# Swapping side chains on a nanobody against a plasmid stabilization protein

The target is a plasmid stabilization system protein from Pirellulaceae, possibly a single domain of it. All structures and binding outcomes here are computed, and none has been measured.

Target sequence: MSRYLLSHSANANLDEIAGDASNAVAILEALHNTFQVLANHPGVGTLREDLLPGIRVFSPPRPANNYVIFFYPISGGIEVAAVIHGSRDWISMFTDGFRPKKS

Starting nanobody: QVQLQESGGGLVQPGGSLRLSCAASGTDRPLYHVGWYRQAPGKERELVASIRLFQEPEYAESVEGRFTISRDNVKNTLYLQMNSLKPEDTAMYYCRDFITDSWGQGTQVTVSS

The two are predicted to dock like this:
């Protein structure tokens, strides 16, 4: 059984989409369908060790195609770490020491 | 501007059930991230249950297995089915839209023999 887990940061990203995008429901549905596809096939994403150890990225289909999904394979599926609009400078976010938890 | 109105509260005996409703107006879109809070006299308001569209619900430990949050996206209405009610569930219950930070006025639930 393959499942996806959403990190706190990923859920915050989805809430932002819900508040900002005019077609938010269609985008969010496409994102959740894509999370399930990735959970079933974690190796489909592109490994980006240059960002964080073990992190994978994937570009979802329309209407969510302007977003990038960041995720980790885990036992039984994936954990979604972030969902970021592709126009943002997300590379600099990772090179600045991305820290999803507080000390 | 989202407006929320709760209903369905009342007096019920321990072990009984109630179904709360929260009707949303001021928008035709389904609400994305919504939940129920409660506040007992002399206590702080606490989250009881929440749900995001396309995701499984989340529950406070004290109500897990007894309460069920659900939604009707056509009516734009949030529900809380409360089973196996206990005196400690007595509180004013509020619905909240997390996206707009909108709150209802509350509905009273009283569990007493």
């Amino acid at each position: 059984m393959s499942r996806y887990l959403l990190s706190h940061s990923a859920n915050a990203n989805l809430d932002e989409i819900a508040g900002d995008a005019s077609n938010a429901v269609a985008i969010l549905e496409a994102l959740h369908n894509t999370f399930q596809v990735l959970a079933n096939h974690p190796g489909v994403g592109t490994l980006r060790e240059d960002l964080l150890p073990g992190i994978r990225v994937f570009s979802p289909p329309r209407p969510a195609n302007n977003y990038v999904i960041f995720f980790y394979p885990i036992s039984g599926g994936i954990e979604v770490a972030a969902v970021i609009h592709g126009s943002r400078d997300w590379i600099s976010m990772f090179t600045d020491g991305f820290r999803p938890k507080k000390s | 501007q989202v407006q929320l109105q709760e209903s369905g509260g009342g007096l019920v005996q321990p072990g009984g059930s109630l179904r709360l409703s929260c009707a949303a107006s001021g928008t035709d879109r389904p609400l994305y991230h919504v939940g129920w809070y409660r506040q007992a006299p002399g206590k702080e308001r606490e989250l009881v249950a929440s749900i995001r569209l396309f995701q499984e619900p989340e529950y406070a430990e004290s109500v897990e297995g007894r309460f069920t949050i659900s939604r009707d996206n056509v009516k734009n209405t949030l529900y809380l089915q409360m089973n196996s009610l206990k005196p400690e569930d007595t509180a004013m219950y509020y619905c909240r839209d997390f996206i707009t930070d909108s709150w209802g006025q509350g509905t009273q639930v009283t569990v007493s023999s």

Residues are numbered sequentially along each chain, not by an antibody scheme.

The starting design sits mostly against target helices, using all three of its binding loops. In CDR1, Pro30 rests on the target's Val25, Tyr32 lies across its Leu14, Asp15, Ala18 and Leu28, and His33 hydrogen-bonds to its Asp15. In CDR2, Arg52 meets the target's Asn11 and forms a salt bridge with Asp15, while Leu53 touches Val25. Phe54 covers the target's Leu28, Glu29 and His32, and Gln55 contacts its Leu6 and His32 and hydrogen-bonds to Asn11. From CDR3, Ile99 leans on the target's Asp15 and Ala18.

Each round alters the working design, the best nanobody so far, and is judged against it. Swaps carry forward only if the prediction improves.

## Round 1: Asp28Thr and Pro30Thr

If Asp28Thr and Pro30Thr were made, would predicted binding suffer?

No, it would improve, and both swaps are kept. Binder position 28 has no lasting target contact either way, and Thr30 only grazes the target's Val25, where proline rested. The contacts don't explain the gain. Removing a charge or freeing the CDR1 backbone might help, but the pair cannot be separated.

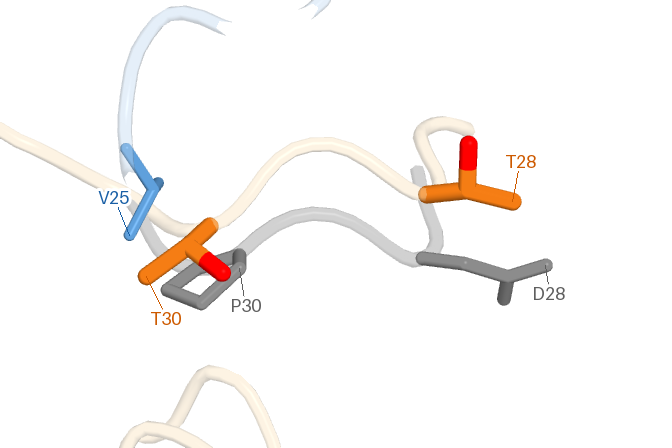
Asp28Thr and Pro30Thr near the target's Val25, with old side chains gray, new ones orange and target residues blue. Here and below, any dashes link polar atoms that lie close in one sampled model; the description keeps to bonds found in a majority of the models.

## Round 2: Ile99Asp

Is the nanobody predicted to be a worse binder after Ile99Asp?

Yes, far worse. Isoleucine in CDR3 lies against the target's Asp15 and Ala18, and the aspartate variant has no reliable placement. The swap probably costs nonpolar cover while putting one negative charge beside another.

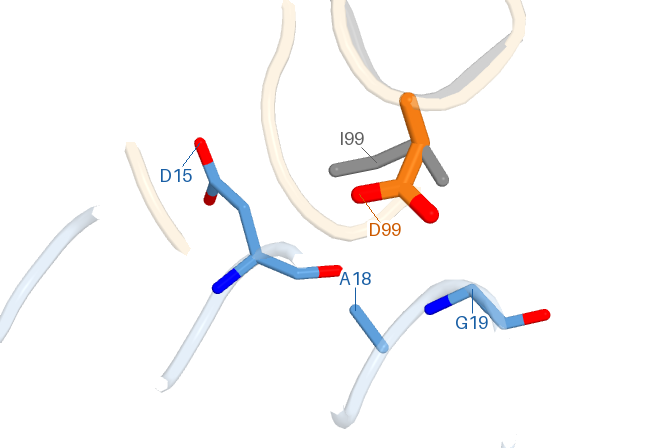
Ile99Asp overlaid on the earlier pose, with the target's Asp15, Ala18 and Gly19.

## Round 3: His33Leu

Is predicted binding lost with His33Leu?

Yes, it declines sharply. The CDR1 histidine touches and hydrogen-bonds to the target's Asp15, whereas with leucine the complex becomes uncertain. Leucine cannot donate that bond and likely leaves the carboxylate facing an unhelpful greasy surface.

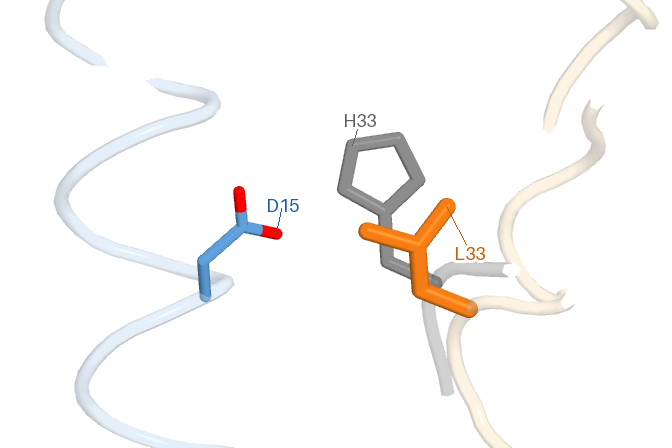
His33Leu beside the target's Asp15.

## Round 4: Phe54Pro

Does predicted binding go up, go down or stay flat after Phe54Pro?

Down, by a large margin. The CDR2 ring spans the target's Leu28, Glu29 and His32, and no convincing arrangement emerges with proline. Proline presumably lacks the reach to cover this stretch of helix, and it may also distort the loop.

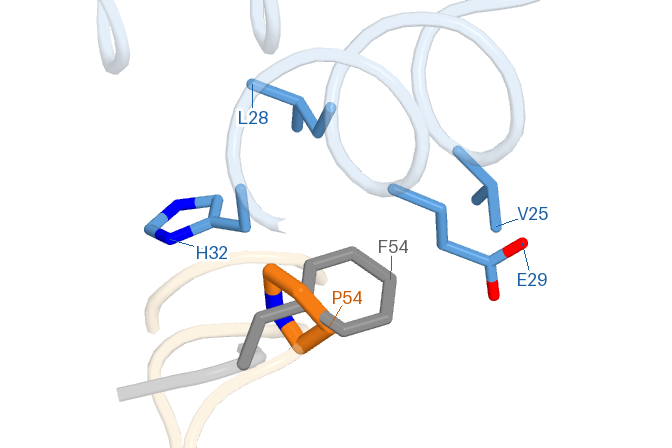
Phe54Pro with the target's Val25, Leu28, Glu29 and His32.

## Round 5: Arg52Lys and Leu53Phe

If Arg52Lys and Leu53Phe were made, would modelled binding suffer?

Yes, severely. Arginine's salt bridge to the target's Asp15 and leucine's contact with its Val25 give way to a complex too uncertain to read. Both CDR2 swaps keep the general chemistry but alter the shape, and this round alone cannot say which matters.

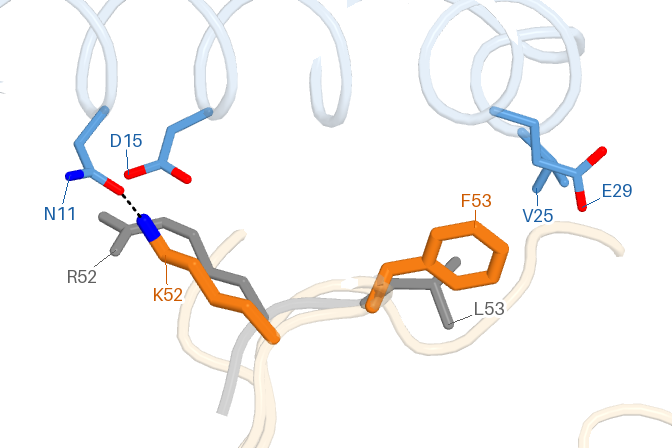
Arg52Lys and Leu53Phe with the target's Asn11, Asp15, Val25 and Glu29.

## Round 6: Arg52Lys

Is the nanobody expected to bind worse with Arg52Lys alone?

Yes, much worse, so this swap suffices for a loss like the previous one. Lysine keeps the positive charge, yet the variant finds no dependable fit. Arginine's flat guanidinium group probably pairs with the target's Asp15 and lies against Asn11 in a way that a single amine cannot.

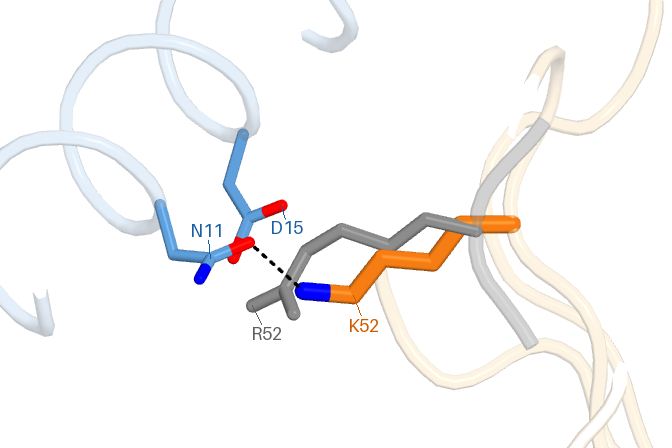
Arg52Lys beside the target's Asn11 and Asp15.

## Round 7: Arg52Leu

Is modelled binding lost with Arg52Leu?

Yes, it falls steeply, and the nanobody's position is unresolved. Leucine offers some bulk near the target's Asn11 but cannot form a salt bridge with Asp15. Taken with lysine, this suggests that the site needs arginine's charge and shape together.

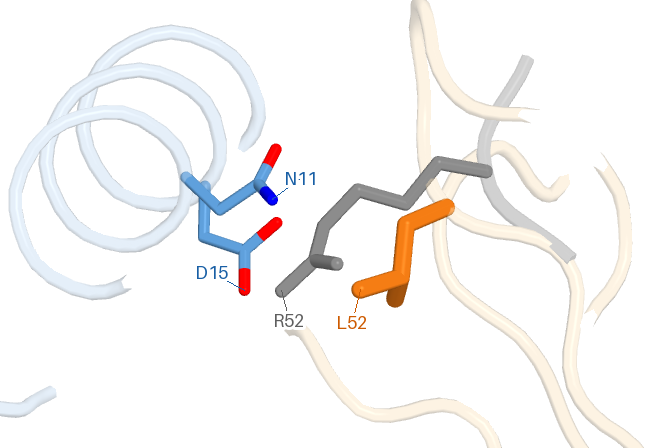
Arg52Leu overlaid on the earlier pose, with the target's Asn11 and Asp15.

## Round 8: Phe54Met

Which way does predicted binding move after Phe54Met?

Down, though less than with proline. Methionine still reaches the target's Glu29 and His32 but loses the contact with Leu28. A flexible nonpolar chain seems to replace only part of the broad surface that the ring supplies.

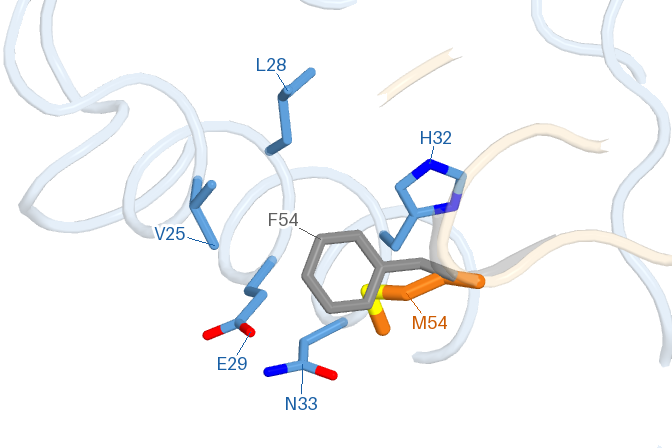
Phe54Met with the target's Val25, Leu28, Glu29, His32 and Asn33.

## Round 9: Arg29Met and Arg52Asn

If Arg29Met and Arg52Asn were made, would predicted binding suffer?

Yes, greatly, and no trustworthy complex remains. The binder's Arg29 only brushes the target's Ala18, whereas Arg52 holds the salt bridge to Asp15. The short, neutral asparagine is the likelier cause, given the other swaps at 52, though methionine may contribute.

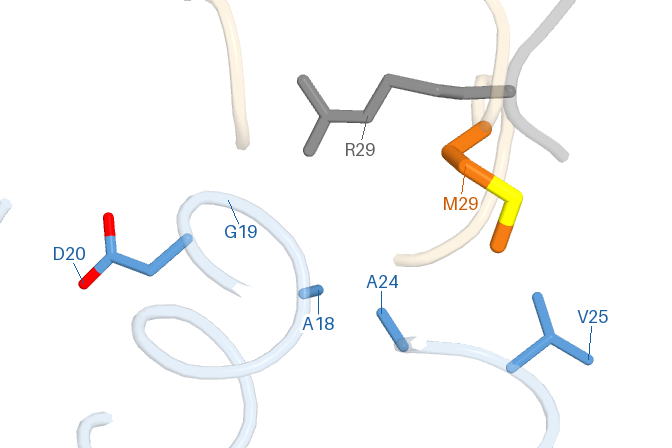
Arg29Met overlaid on the earlier pose, with the target's Ala18, Gly19, Asp20, Ala24 and Val25.

## Round 10: Arg29Lys, Thr30Arg and Thr100Ser

Is the nanobody predicted to be a worse binder after Arg29Lys, Thr30Arg and Thr100Ser?

No, it is predicted to bind better, and all three enter the working design. Lys29 gives up arginine's faint touch on the target's Ala18, Arg30 skims Val25 as threonine did, and CDR3 position 100 has no consistent contact before or after. These contacts neither explain the gain nor single out a swap.

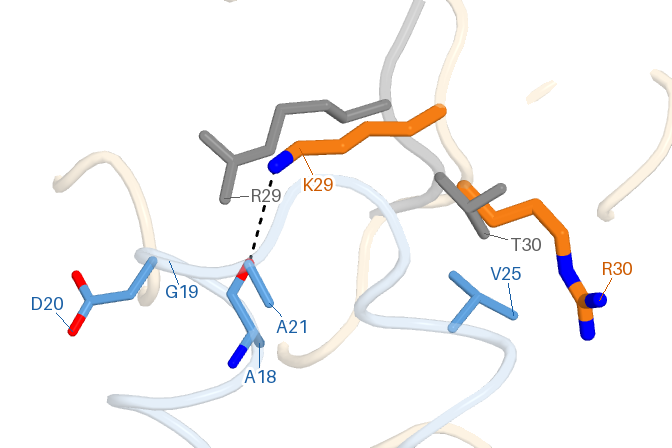
Arg29Lys and Thr30Arg with the target's Ala18, Gly19, Asp20, Ala21 and Val25.

## Round 11: Arg30Thr

Is predicted binding lost with Arg30Thr?

No, it is gained, and threonine returns to the working design. Either residue only grazes the target's Val25, but the binder's Leu53 now regains its hold on that valine. The smaller side chain may let CDR2 settle closer. The previous gain therefore seems to come from Arg29Lys, Thr100Ser or both.

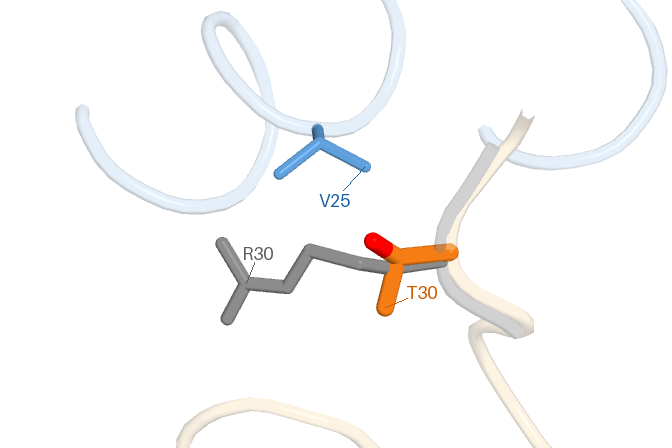
Arg30Thr beside the target's Val25.

## Round 12: Leu53Glu

Is modelled binding up, down or flat after Leu53Glu?

Far down. Leucine makes a nonpolar contact with the target's Val25, and the glutamate variant cannot be placed with confidence. A carboxylate against valine would probably shed water without gaining a polar partner.

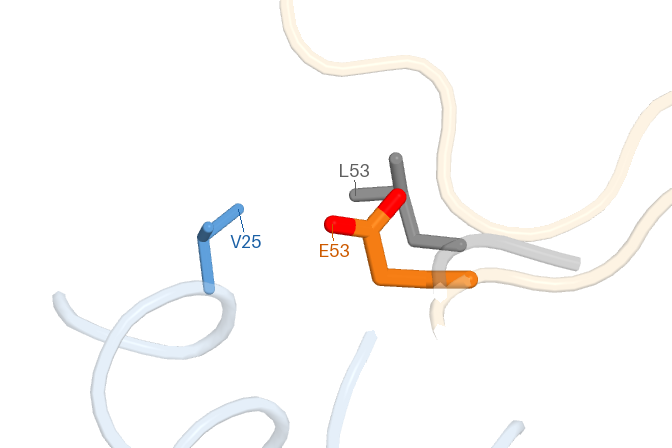
Leu53Glu overlaid on the earlier pose, with the target's Val25.

## Round 13: Tyr32Arg, Arg52Gly and Leu53Tyr

If Tyr32Arg, Arg52Gly and Leu53Tyr were made, would predicted binding suffer?

Yes, heavily, leaving no clear binding mode. The swaps put a charge where tyrosine covers the target's Leu14, Ala18 and Leu28, remove the salt bridge to Asp15, and add bulk beside Val25. Any of these could be responsible.

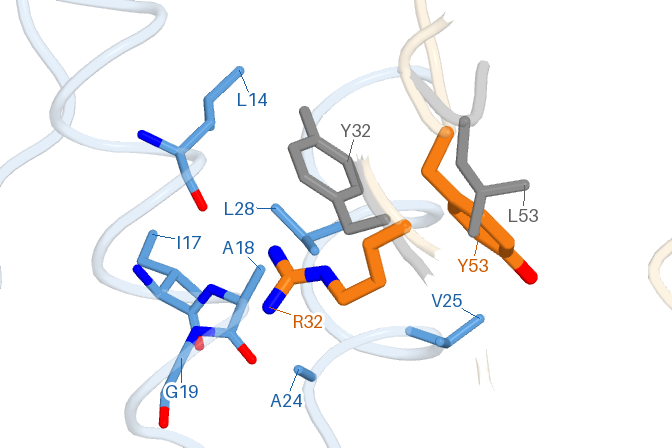
Tyr32Arg and Leu53Tyr overlaid on the earlier pose, with target residues including Leu14, Ala18, Val25 and Leu28.

## Round 14: Arg52Tyr and Leu53Glu

Is the nanobody expected to bind worse after Arg52Tyr and Leu53Glu?

Yes, far worse, with no settled orientation. Tyrosine cannot match arginine's charge at the target's Asp15, and glutamate again replaces the nonpolar partner of Val25. Leu53Glu causes a large predicted loss by itself, so tyrosine's share is unknown.

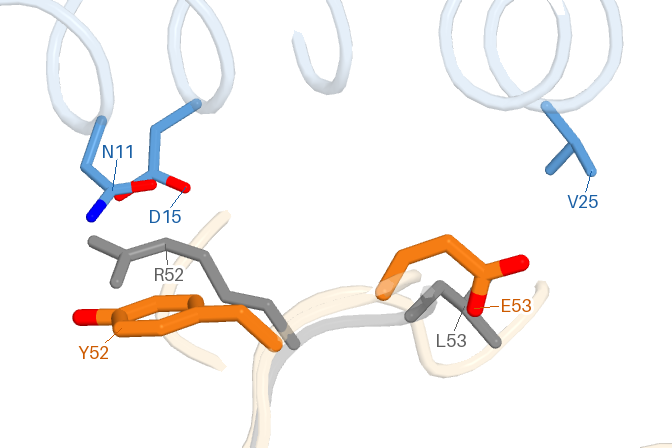
Arg52Tyr and Leu53Glu overlaid on the earlier pose, with the target's Asn11, Asp15 and Val25.

## Round 15: Tyr32Leu

Is predicted binding lost with Tyr32Leu?

Yes, it drops a long way, although the nanobody still docks. Leucine keeps the contacts with the target's Ala18 and Leu28 but misses Leu14 and Asp15.

CDR2 rearranges too. Arg52 gains a hydrogen bond to the target's Asn11, and the Phe54 backbone gains one to its His32. Gln55 leaves the target's His32 and moves its hydrogen bond from Asn11 to Tyr4. The new bonds apparently cannot make up for the ring's lost coverage.

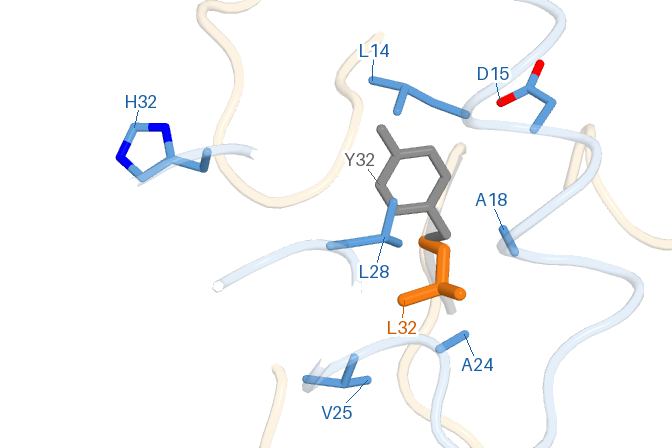
Tyr32Leu with target residues including Leu14, Asp15, Ala18 and Leu28.

## Round 16: Phe54Lys

Does predicted binding rise, fall or hold after Phe54Lys?

It falls sharply. Lysine could in principle pair with the target's Glu29, but no credible complex forms. As with proline and methionine, the likely shortfall is a broad nonpolar face to lay over the target's Leu28 and His32.

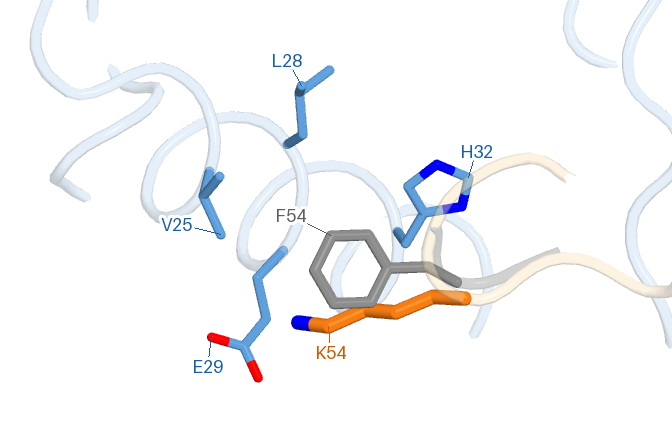
Phe54Lys overlaid on the earlier pose, with the target's Val25, Leu28, Glu29 and His32.

## Round 17: Tyr32Phe and Ile99Leu

If Tyr32Phe and Ile99Leu were made, would modelled binding suffer?

Yes, badly, and the interface becomes undefined. One swap removes a hydroxyl and the other moves a branch. Both original residues touch the target's Asp15 and Ala18, so the fit there may be exacting, but neither swap is tested alone.

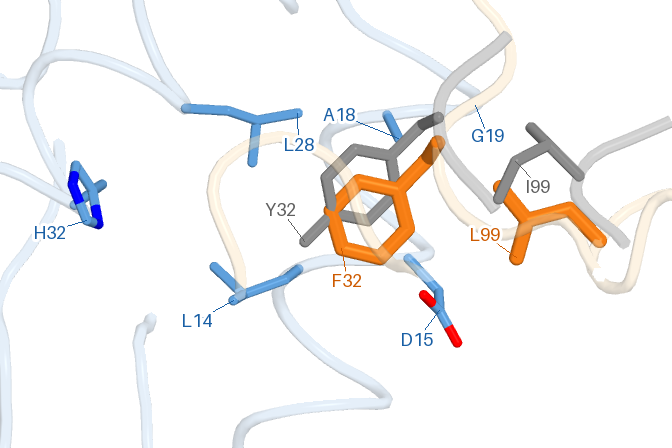
Tyr32Phe and Ile99Leu with target residues including Leu14, Asp15, Ala18 and Leu28.

## Round 18: Thr28Asp and Lys29Arg

Is the nanobody predicted to be a worse binder after Thr28Asp and Lys29Arg?

Yes, restoring these starting residues weakens the prediction. Binder position 28 has no regular contact in either form. Lys29, which in the current working design lightly touches the target's Ala18 and Ala21, becomes an arginine with no stable contact. Such faint differences explain little, and the effect belongs to the pair.

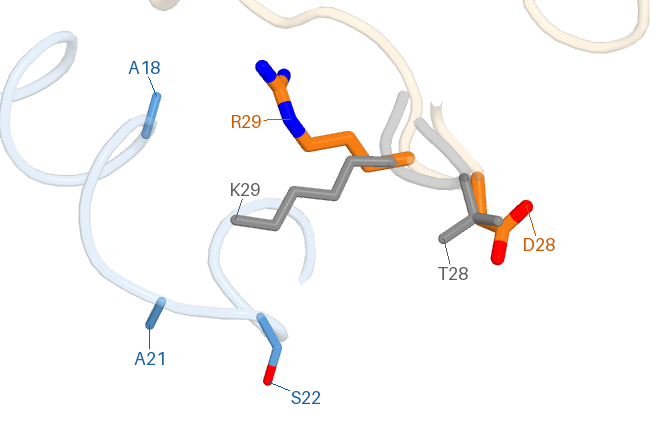
Thr28Asp and Lys29Arg with the target's Ala18, Ala21 and Ser22.

## Round 19: Arg52Gly and Phe54Ser

Is predicted binding lost with Arg52Gly and Phe54Ser?

Yes, it declines steeply, and the docking is unreliable. Glycine removes the salt bridge to the target's Asp15, and serine is too small to span its Leu28, Glu29 and His32. Both positions are sensitive on their own, so both probably contribute.

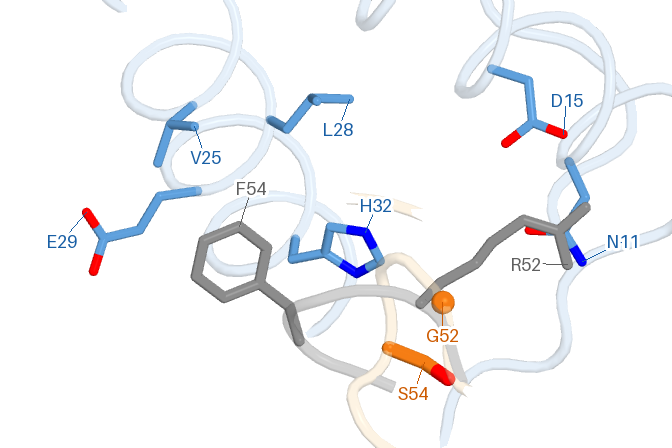
Arg52Gly and Phe54Ser overlaid on the earlier pose, with target residues including Asn11, Asp15, Leu28 and His32.

## The final design

The best design overall comes from round 11 and differs from the start by Asp28Thr, Arg29Lys, Pro30Thr and Thr100Ser. It is predicted to bind far better than the starting nanobody, with moderate confidence in the modelled interface.

Final sequence: QVQLQESGGGLVQPGGSLRLSCAASGTTKTLYHVGWYRQAPGKERELVASIRLFQEPEYAESVEGRFTISRDNVKNTLYLQMNSLKPEDTAMYYCRDFISDSWGQGTQVTVSS

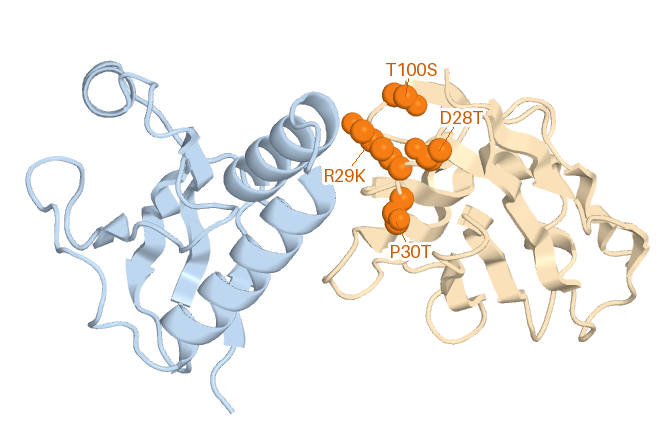
The whole final complex, with the target pale blue, the binder pale orange and side chains that differ from the start as orange spheres.

## What this target wants from a binder

The predictions favor surrounding the target's Asp15 with an arginine at binder position 52 for the salt bridge and a histidine at 33 for the hydrogen bond. They also favor broad rings on the helices: Tyr32 over the target's Leu14, Asp15, Ala18 and Leu28, and Phe54 over its Leu28, Glu29 and His32. Branched nonpolar side chains suit the neighboring patches, with Leu53 on the target's Val25 and Ile99 on its Asp15 and Ala18. The binder's Gln55 also belongs to the interface, though no swap tests it.

The models argue against acids at binder positions 53 and 99, against leucine at 32 or 33, and against giving up the ring at 54. Even lysine is a poor substitute for Arg52. The predicted gains come at the rim, with Thr28, Lys29, Thr30 and Ser100, for reasons the contacts mostly leave open. What the predictions favor is keeping the central side chains intact and exploring the loop positions around them.